Biochemist: The target is the crossover junction endodeoxyribonuclease RuvC from Gemmiger, with this sequence: MRVLGIDPGYAIVGWGVVEYISNRFAPIGYGAVITEKDTPFEQRLVEIYESVFDICKRYQPEALSIEKLYYQHNQTTVIGVAEARGVILLAAAQCGVPIYEYTPMQVKQAITGYGKAVKKQIQEMTRIMLHLESVPKPDDTADALGMAIAHCHCSRSRLMGTPVS

The starting minibinder is: ENVYKIKNSDDVKKVIDKELNEVPLLPHENLFLRFQYKGGKKEAKKIIKEISDYLKKKYDLEAEIGFIYEGDNPLNFVISLKLKQ

This is the structural model for those sequences.
Amino acid sequence: MRVLGIDPGYAIVGWGVVEYISNRFAPIGYGAVITEKDTPFEQRLVEIYESVFDICKRYQPEALSIEKLYYQHNQTTVIGVAEARGVILLAAAQCGVPIYEYTPMQVKQAITGYGKAVKKQIQEMTRIMLHLESVPKPDDTADALGMAIAHCHCSRSRLMGTPVS
Amino acid sequence: ENVYKIKNSDDVKKVIDKELNEVPLLPHENLFLRFQYKGGKKEAKKIIKEISDYLKKKYDLEAEIGFIYEGDNPLNFVISLKLKQ
């Protein structure tokens, strides 16, 4: 199965496409959409939308995996991330890609086998699982690859992400 | 299916051998396996060393092996296998 993982944001959107069959992983493509802060916010959303749409068309993933958005105490960026997340979901939906969301705990568990893992441990396990020479940069790319892996592990049997659509 | 419960290195060897015999590993792929071992950390390191030696002897593969701890219980370790370049 081919899965697109997304680490949502408006300044940086991490993305990663992973193929998974019978305990075999293959990283197909990964990177980041980087928008400039001097660009009007609505134009940053256009760039994010177009990039995700193009990624969905190019790689034709069977699923999009995205982290569940939660209310946090540092709220000044949450609205912008939610708006960026909205255009990402729209692009995937228009490409006919089913969307699944996962909690931070589900991701940690799927990648490392326990919920106390810190970000560096998750990124290092992502590198090992995909057999990459180094953790991809920016960190958003590594996190997006982790989202793709989380879906690959959670979708197989008893665990499912929550369908968005 | 994502986590194999094991008692010794032979259990790990059987899983690896089965996985590699069922589906050939392609050059762009890596085989990822996760194991749960309920013994002590010292014994787990011995198992990992035995598996490393087994892989070098039997297969022409790049292997990465690492520990994953879930708090104080249980120990997990992982193996990632790829064809040598």

Structural biologist: All the structures and binding effects here are computed rather than measured, so they may be mistaken.

Biochemist: What does Glu1Lys + Glu29Lys + Phe32Tyr do to the binder?

Structural biologist: Predicted affinity falls sharply, and no reliable pose emerges. In the starting design, Glu1 has no steady contact, Glu29 rests against target Arg24, and Phe32, on the first strand, pairs its backbone with target Asn23 while its ring lies against Phe25, Met125, Met129 and His153. A hydroxyl might be unwelcome in that largely nonpolar patch, or Lys29 might repel Arg24, but the effects can't be separated.

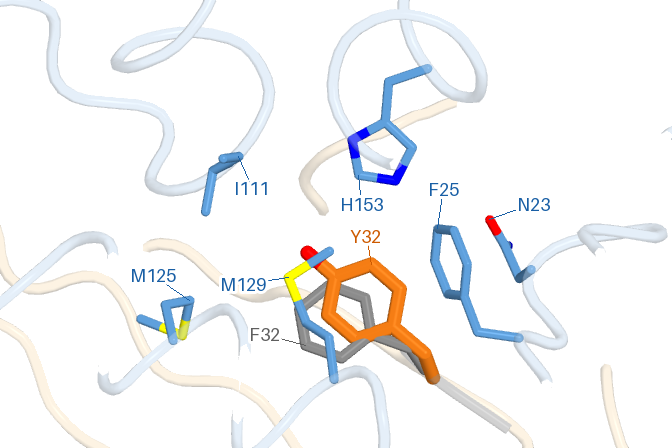
Phe32Tyr, with the old side chain gray, the new one orange, and target residues including Phe25, Met125 and Met129 blue. In every panel, a dashed line is a polar contact in that particular model; the discussion ignores those that don't recur across predictions.

Biochemist: How about Leu33Tyr, on that same strand?

Structural biologist: It ranks lower than the start. Leucine sits against target Asn23, whereas tyrosine only grazes it. Binder Glu19 loses its hydrogen bonds to Asn23 and Arg24, and binder Asn30 its bond to the Met129 backbone. New contacts with Arg24 and Phe25 apparently don't compensate.

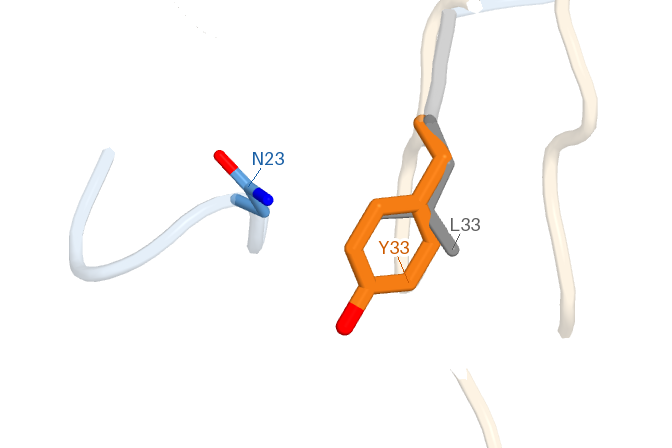
Leu33Tyr beside target Asn23.

Biochemist: And Asn30Pro?

Structural biologist: That design ranks far lower, with no dependable pose. Binder Asn30 pairs backbone to backbone with target Phe25, hydrogen-bonds to the Met129 backbone, and touches Leu130 and His131. Proline lacks a backbone NH and fits strands poorly, so it probably disrupts the pairing.

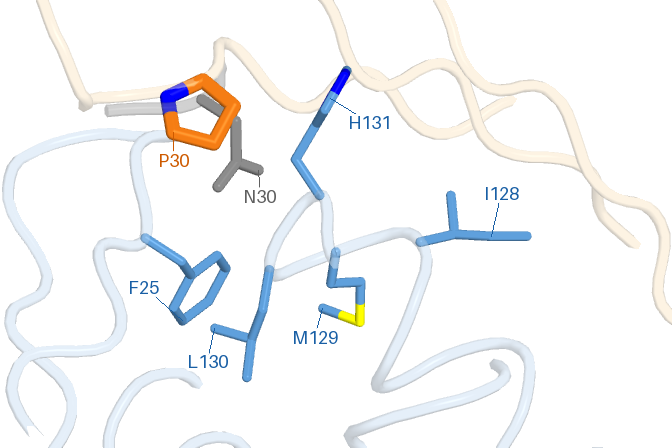
Asn30Pro with target Phe25, Met129, Leu130 and His131.

Biochemist: What happens with Glu29Gln?

Structural biologist: Predicted affinity rises, making this the running best. Either side chain lies against target Arg24 from the loop before the first strand. Binder Leu25 now also meets Arg24, and binder Val78 reaches Ile128. Removing a negative charge beside arginine isn't an obvious gain, so the benefit may come from subtle repacking.

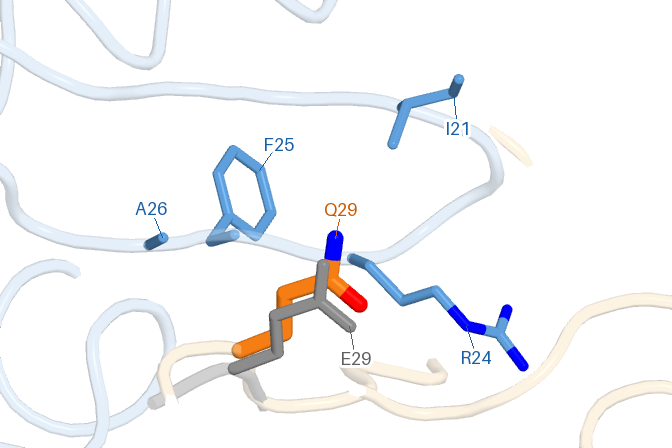
Glu29Gln near target Arg24, Phe25 and Ala26.

Biochemist: With Gln29 kept, what about Glu19Tyr?

Structural biologist: The ranking is essentially unchanged, so Glu19 stays. From the binder's first helix, glutamate forms a salt bridge with target Arg24 and a hydrogen bond to Asn23. Tyrosine gives those up, but leans on Asn23 and retains the backbone hydrogen bond with Arg24. Elsewhere, binder Glu1 gains contact with His153 while Phe32 loses Met125. The salt bridge appears replaceable.

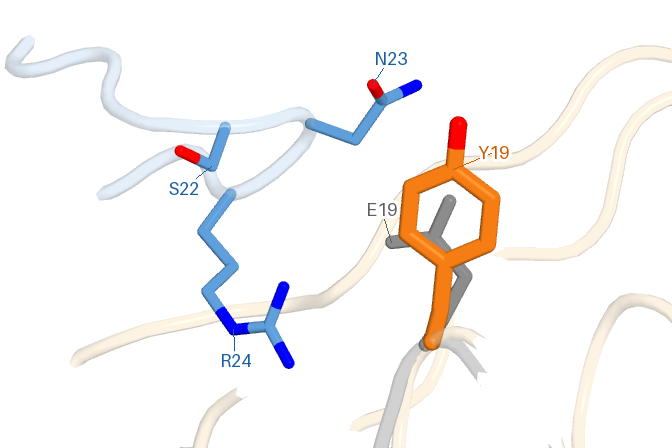
Glu19Tyr beside target Ser22, Asn23 and Arg24.

Biochemist: Does Leu33Tyr behave differently alongside Gln29?

Structural biologist: No, it ranks lower than the running best. This time both leucine and tyrosine only brush target Asn23, yet binder Glu19 again loses its hydrogen bonds to Asn23 and Arg24. That repetition suggests the larger ring disturbs how the neighboring helix meets the target.

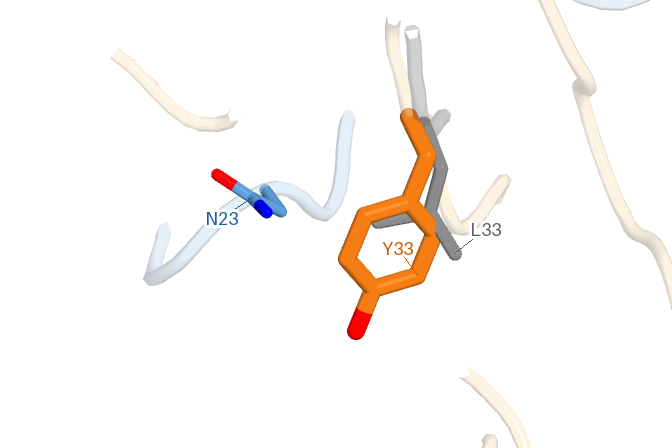
Leu33Tyr next to target Asn23.

Biochemist: What does Ile68Leu do?

Structural biologist: Predicted affinity holds level, and the replacement isn't kept. On the binder's second strand, isoleucine touches target Met125, and leucine touches both Met125 and Thr112. The two are equally large and nonpolar, and the added contact brings no clear benefit.

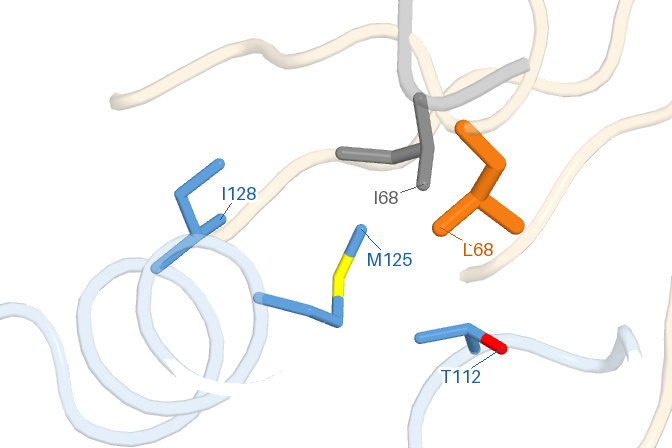
Ile68Leu with target Thr112, Met125 and Ile128.

Biochemist: And Glu62Gln, earlier in that strand?

Structural biologist: It ranks about the same, so the running best stands. Glutamate and glutamine each make only glancing contact with target His131. Removing the charge at the same side-chain length seems to matter little.

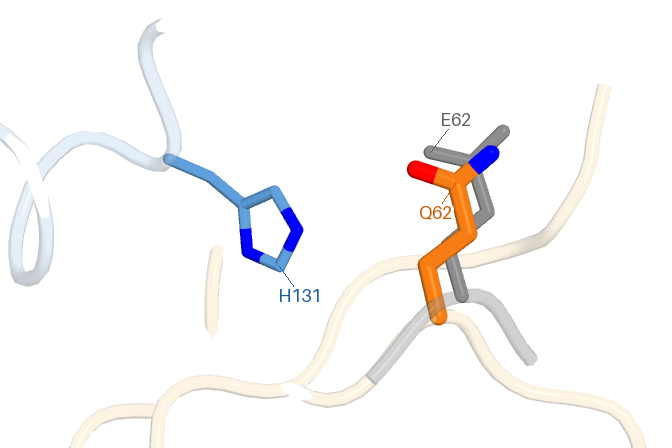
Glu62Gln near target His131.

Biochemist: How does Glu62Ser + Glu64Asp + Ser80Arg fare?

Structural biologist: Predicted affinity falls steeply, and the pose becomes uncertain. In the running best, Glu62 hardly meets the target, but Glu64 forms a salt bridge with Arg127 and touches Ile128. Ser80, on the third strand, hydrogen-bonds to target His131 and the Ile128 backbone. Aspartate may be too short for the bridge, or arginine too bulky for serine's place, though neither is isolated here.

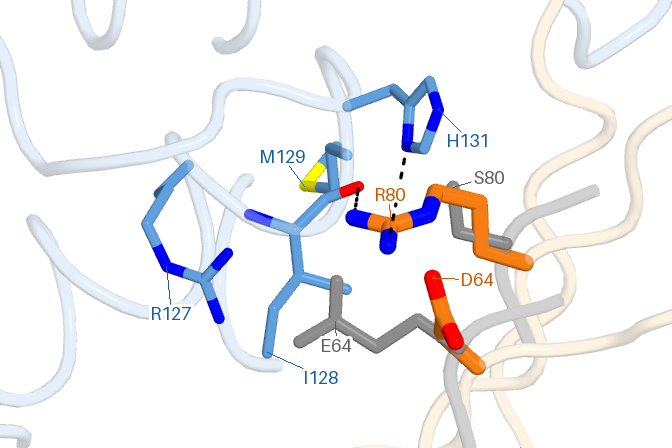
Ser80Arg and Glu64Asp with target Arg127, Ile128, Met129 and His131.

Biochemist: What about Glu62Asp on its own?

Structural biologist: This one ranks higher and becomes the running best. Where glutamate only skimmed target His131, aspartate hydrogen-bonds to it. The shorter side chain plausibly holds its carboxylate at a better distance from the ring. Binder Glu64 also comes against His131, and binder Glu1 against His153.

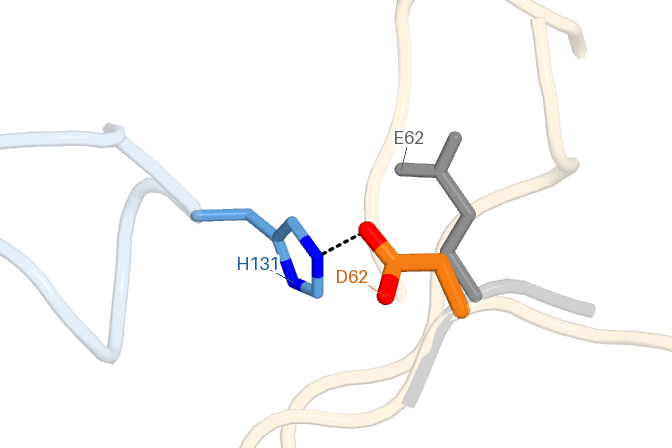
Glu62Asp beside target His131.

Biochemist: Building on Gln29 and Asp62, what comes of Val23Ile + Asn30Ala + Ile68Leu?

Structural biologist: Predicted affinity rises, and all three are carried forward. Ile23, in a binder loop, keeps valine's backbone hydrogen bond and contact with target Arg24. Ala30 gives up asparagine's contacts with Met129 and Leu130, but still touches His131 and preserves the backbone pairing with Phe25. Leu68 keeps Thr112 and loses Met125, while binder Glu70 picks up Tyr114. These contacts don't readily explain the gain, and no single replacement can take the credit.

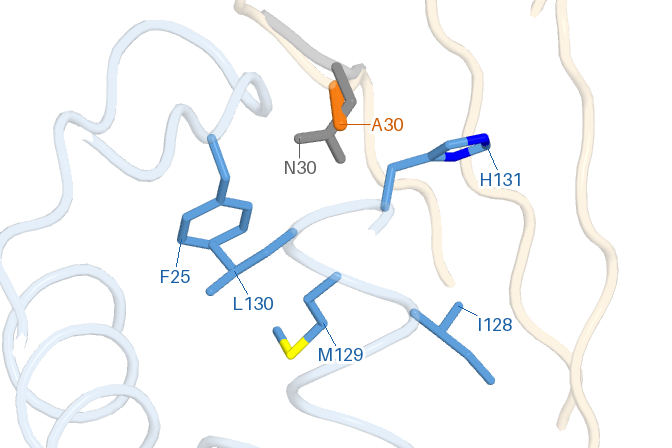
Asn30Ala with target Phe25, Met129, Leu130 and His131.

Biochemist: What is the effect of Asp62Tyr?

Structural biologist: The design ranks lower, so Asp62 remains. Tyrosine loses the hydrogen bond to target His131 and scarcely touches it. Binder Arg34 also loses its packing against Thr112, and Glu70 its contact with Tyr114. Like glutamate and glutamine, tyrosine may be too long to engage this histidine well.

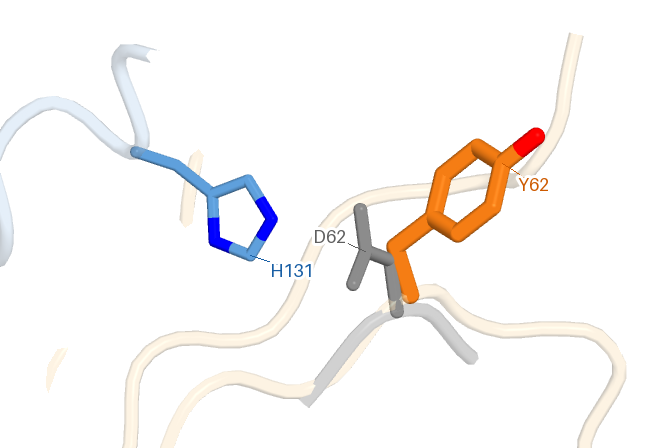
Asp62Tyr near target His131.

Biochemist: And Glu70Leu?

Structural biologist: There is no appreciable change in predicted affinity, and Glu70 is retained. Both side chains rest on target Tyr114 from a binder loop, so that contact doesn't seem to need a charge. Binder Arg34 loses some contact with Ile111 and Thr112, while Ser80 gains a backbone hydrogen bond with His131.

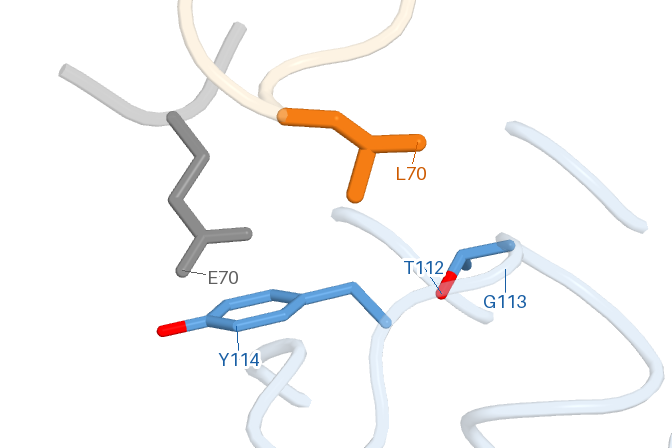
Glu70Leu with target Thr112, Gly113 and Tyr114.

Biochemist: What does Gly40Ser do?

Structural biologist: It ranks level with the running best and isn't adopted. Neither residue at this binder loop position makes lasting contact with the target. Contacts shift elsewhere, with binder Tyr69 replacing Glu70 against Tyr114 and Arg34 letting go of Thr112, to no net effect.

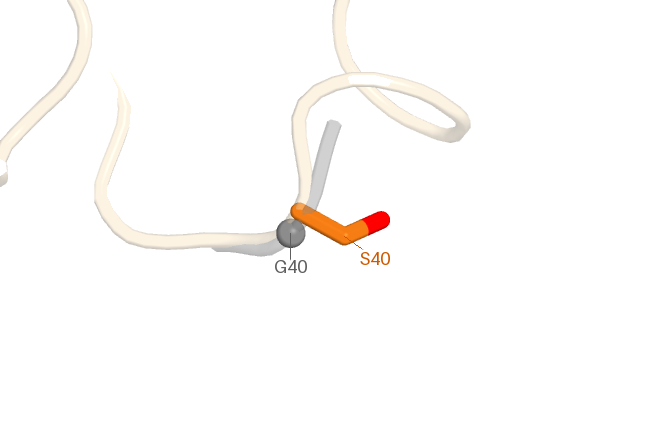
Gly40Ser, with no target residue close enough to be drawn.

Biochemist: What if Leu68Ile restores the original residue?

Structural biologist: Predicted affinity stays about the same, so Leu68 is kept. Isoleucine touches target Thr112 and regains Met125, and binder Glu64 no longer sits close to the like-charged Glu124. The swap is neutral in both directions, suggesting that the earlier three-part gain owes more to Ile23, Ala30 or both.

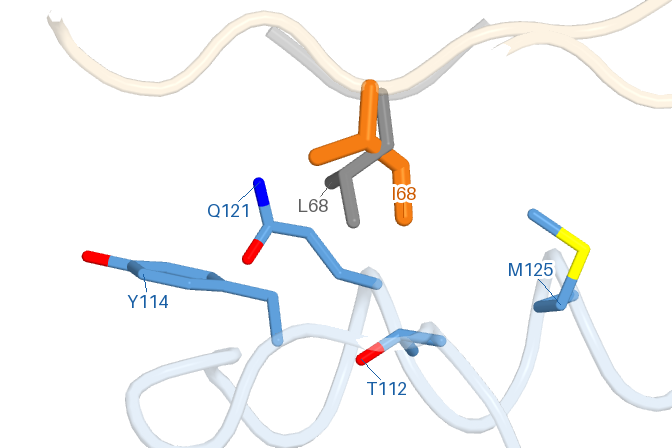
Leu68Ile with target Thr112, Tyr114, Gln121 and Met125.

Biochemist: How about Glu19Phe + Glu64Asp + Leu68Lys?

Structural biologist: It ranks far lower, and no trustworthy pose is found. Phenylalanine can't make Glu19's salt bridge with target Arg24, although tyrosine was tolerated there. Aspartate shortens Glu64's reach toward Arg127, and lysine puts a charge where Leu68 meets Thr112. Glu64Asp appears in two designs that lose their pose, which makes it suspect, but it never appears alone.

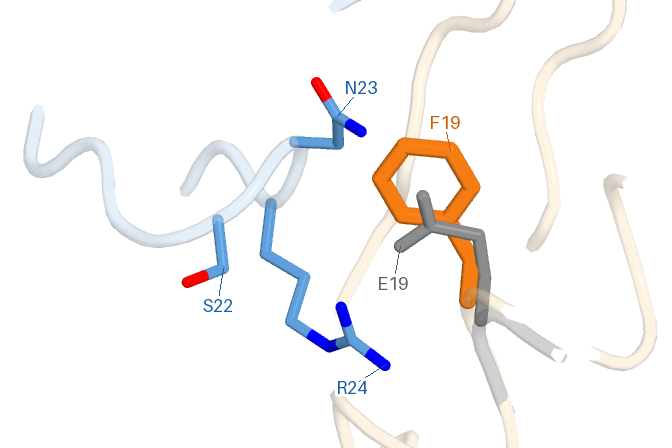
Glu19Phe, laid onto the earlier design's pose, beside target Ser22, Asn23 and Arg24.

Biochemist: Which design is best overall?

Structural biologist: The one carrying Val23Ile + Glu29Gln + Asn30Ala + Glu62Asp + Ile68Leu. It ranks far higher than the start and has a confidently predicted interface. Its sequence is: ENVYKIKNSDDVKKVIDKELNEIPLLPHQALFLRFQYKGGKKEAKKIIKEISDYLKKKYDLDAEIGFLYEGDNPLNFVISLKLKQ

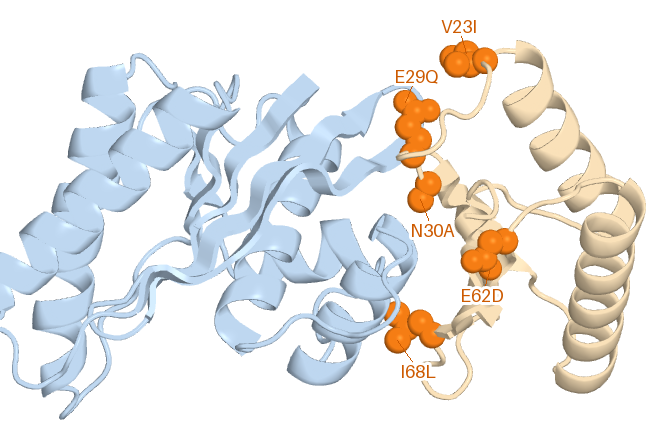
The final complex, with the target pale blue, the binder pale orange, and side chains that differ from the start as orange spheres.

Biochemist: So what does this target want from a binder?

Structural biologist: The predictions favor a strand whose backbone pairs with target Phe25 and Asn23, through binder positions 30 and 32. Alanine serves at 30, while Phe32 lies against Phe25, Met125 and Met129. Target Arg24 is surrounded by binder Glu19, Ile23, Leu25, Gln29 and Leu31, with glutamine preferred over glutamate at 29. At target His131, they favor a short hydrogen-bonding aspartate at binder position 62.

The best model also keeps binder Ser80 bonded to Ile128 and His131, Glu64 bridged to Arg127, and Arg34 bonded to the backbone of Ile111 and Thr112, though none is tested alone. There is latitude elsewhere in the binder: leucine or isoleucine at 68, glutamate or leucine at 70, and glutamate or tyrosine at 19.

The predictions argue against proline at 30 and tyrosine at 33 or 62. Lysine at 29 or 68, tyrosine at 32, aspartate at 64 and arginine at 80 deserve caution, but that evidence comes only from combined replacements.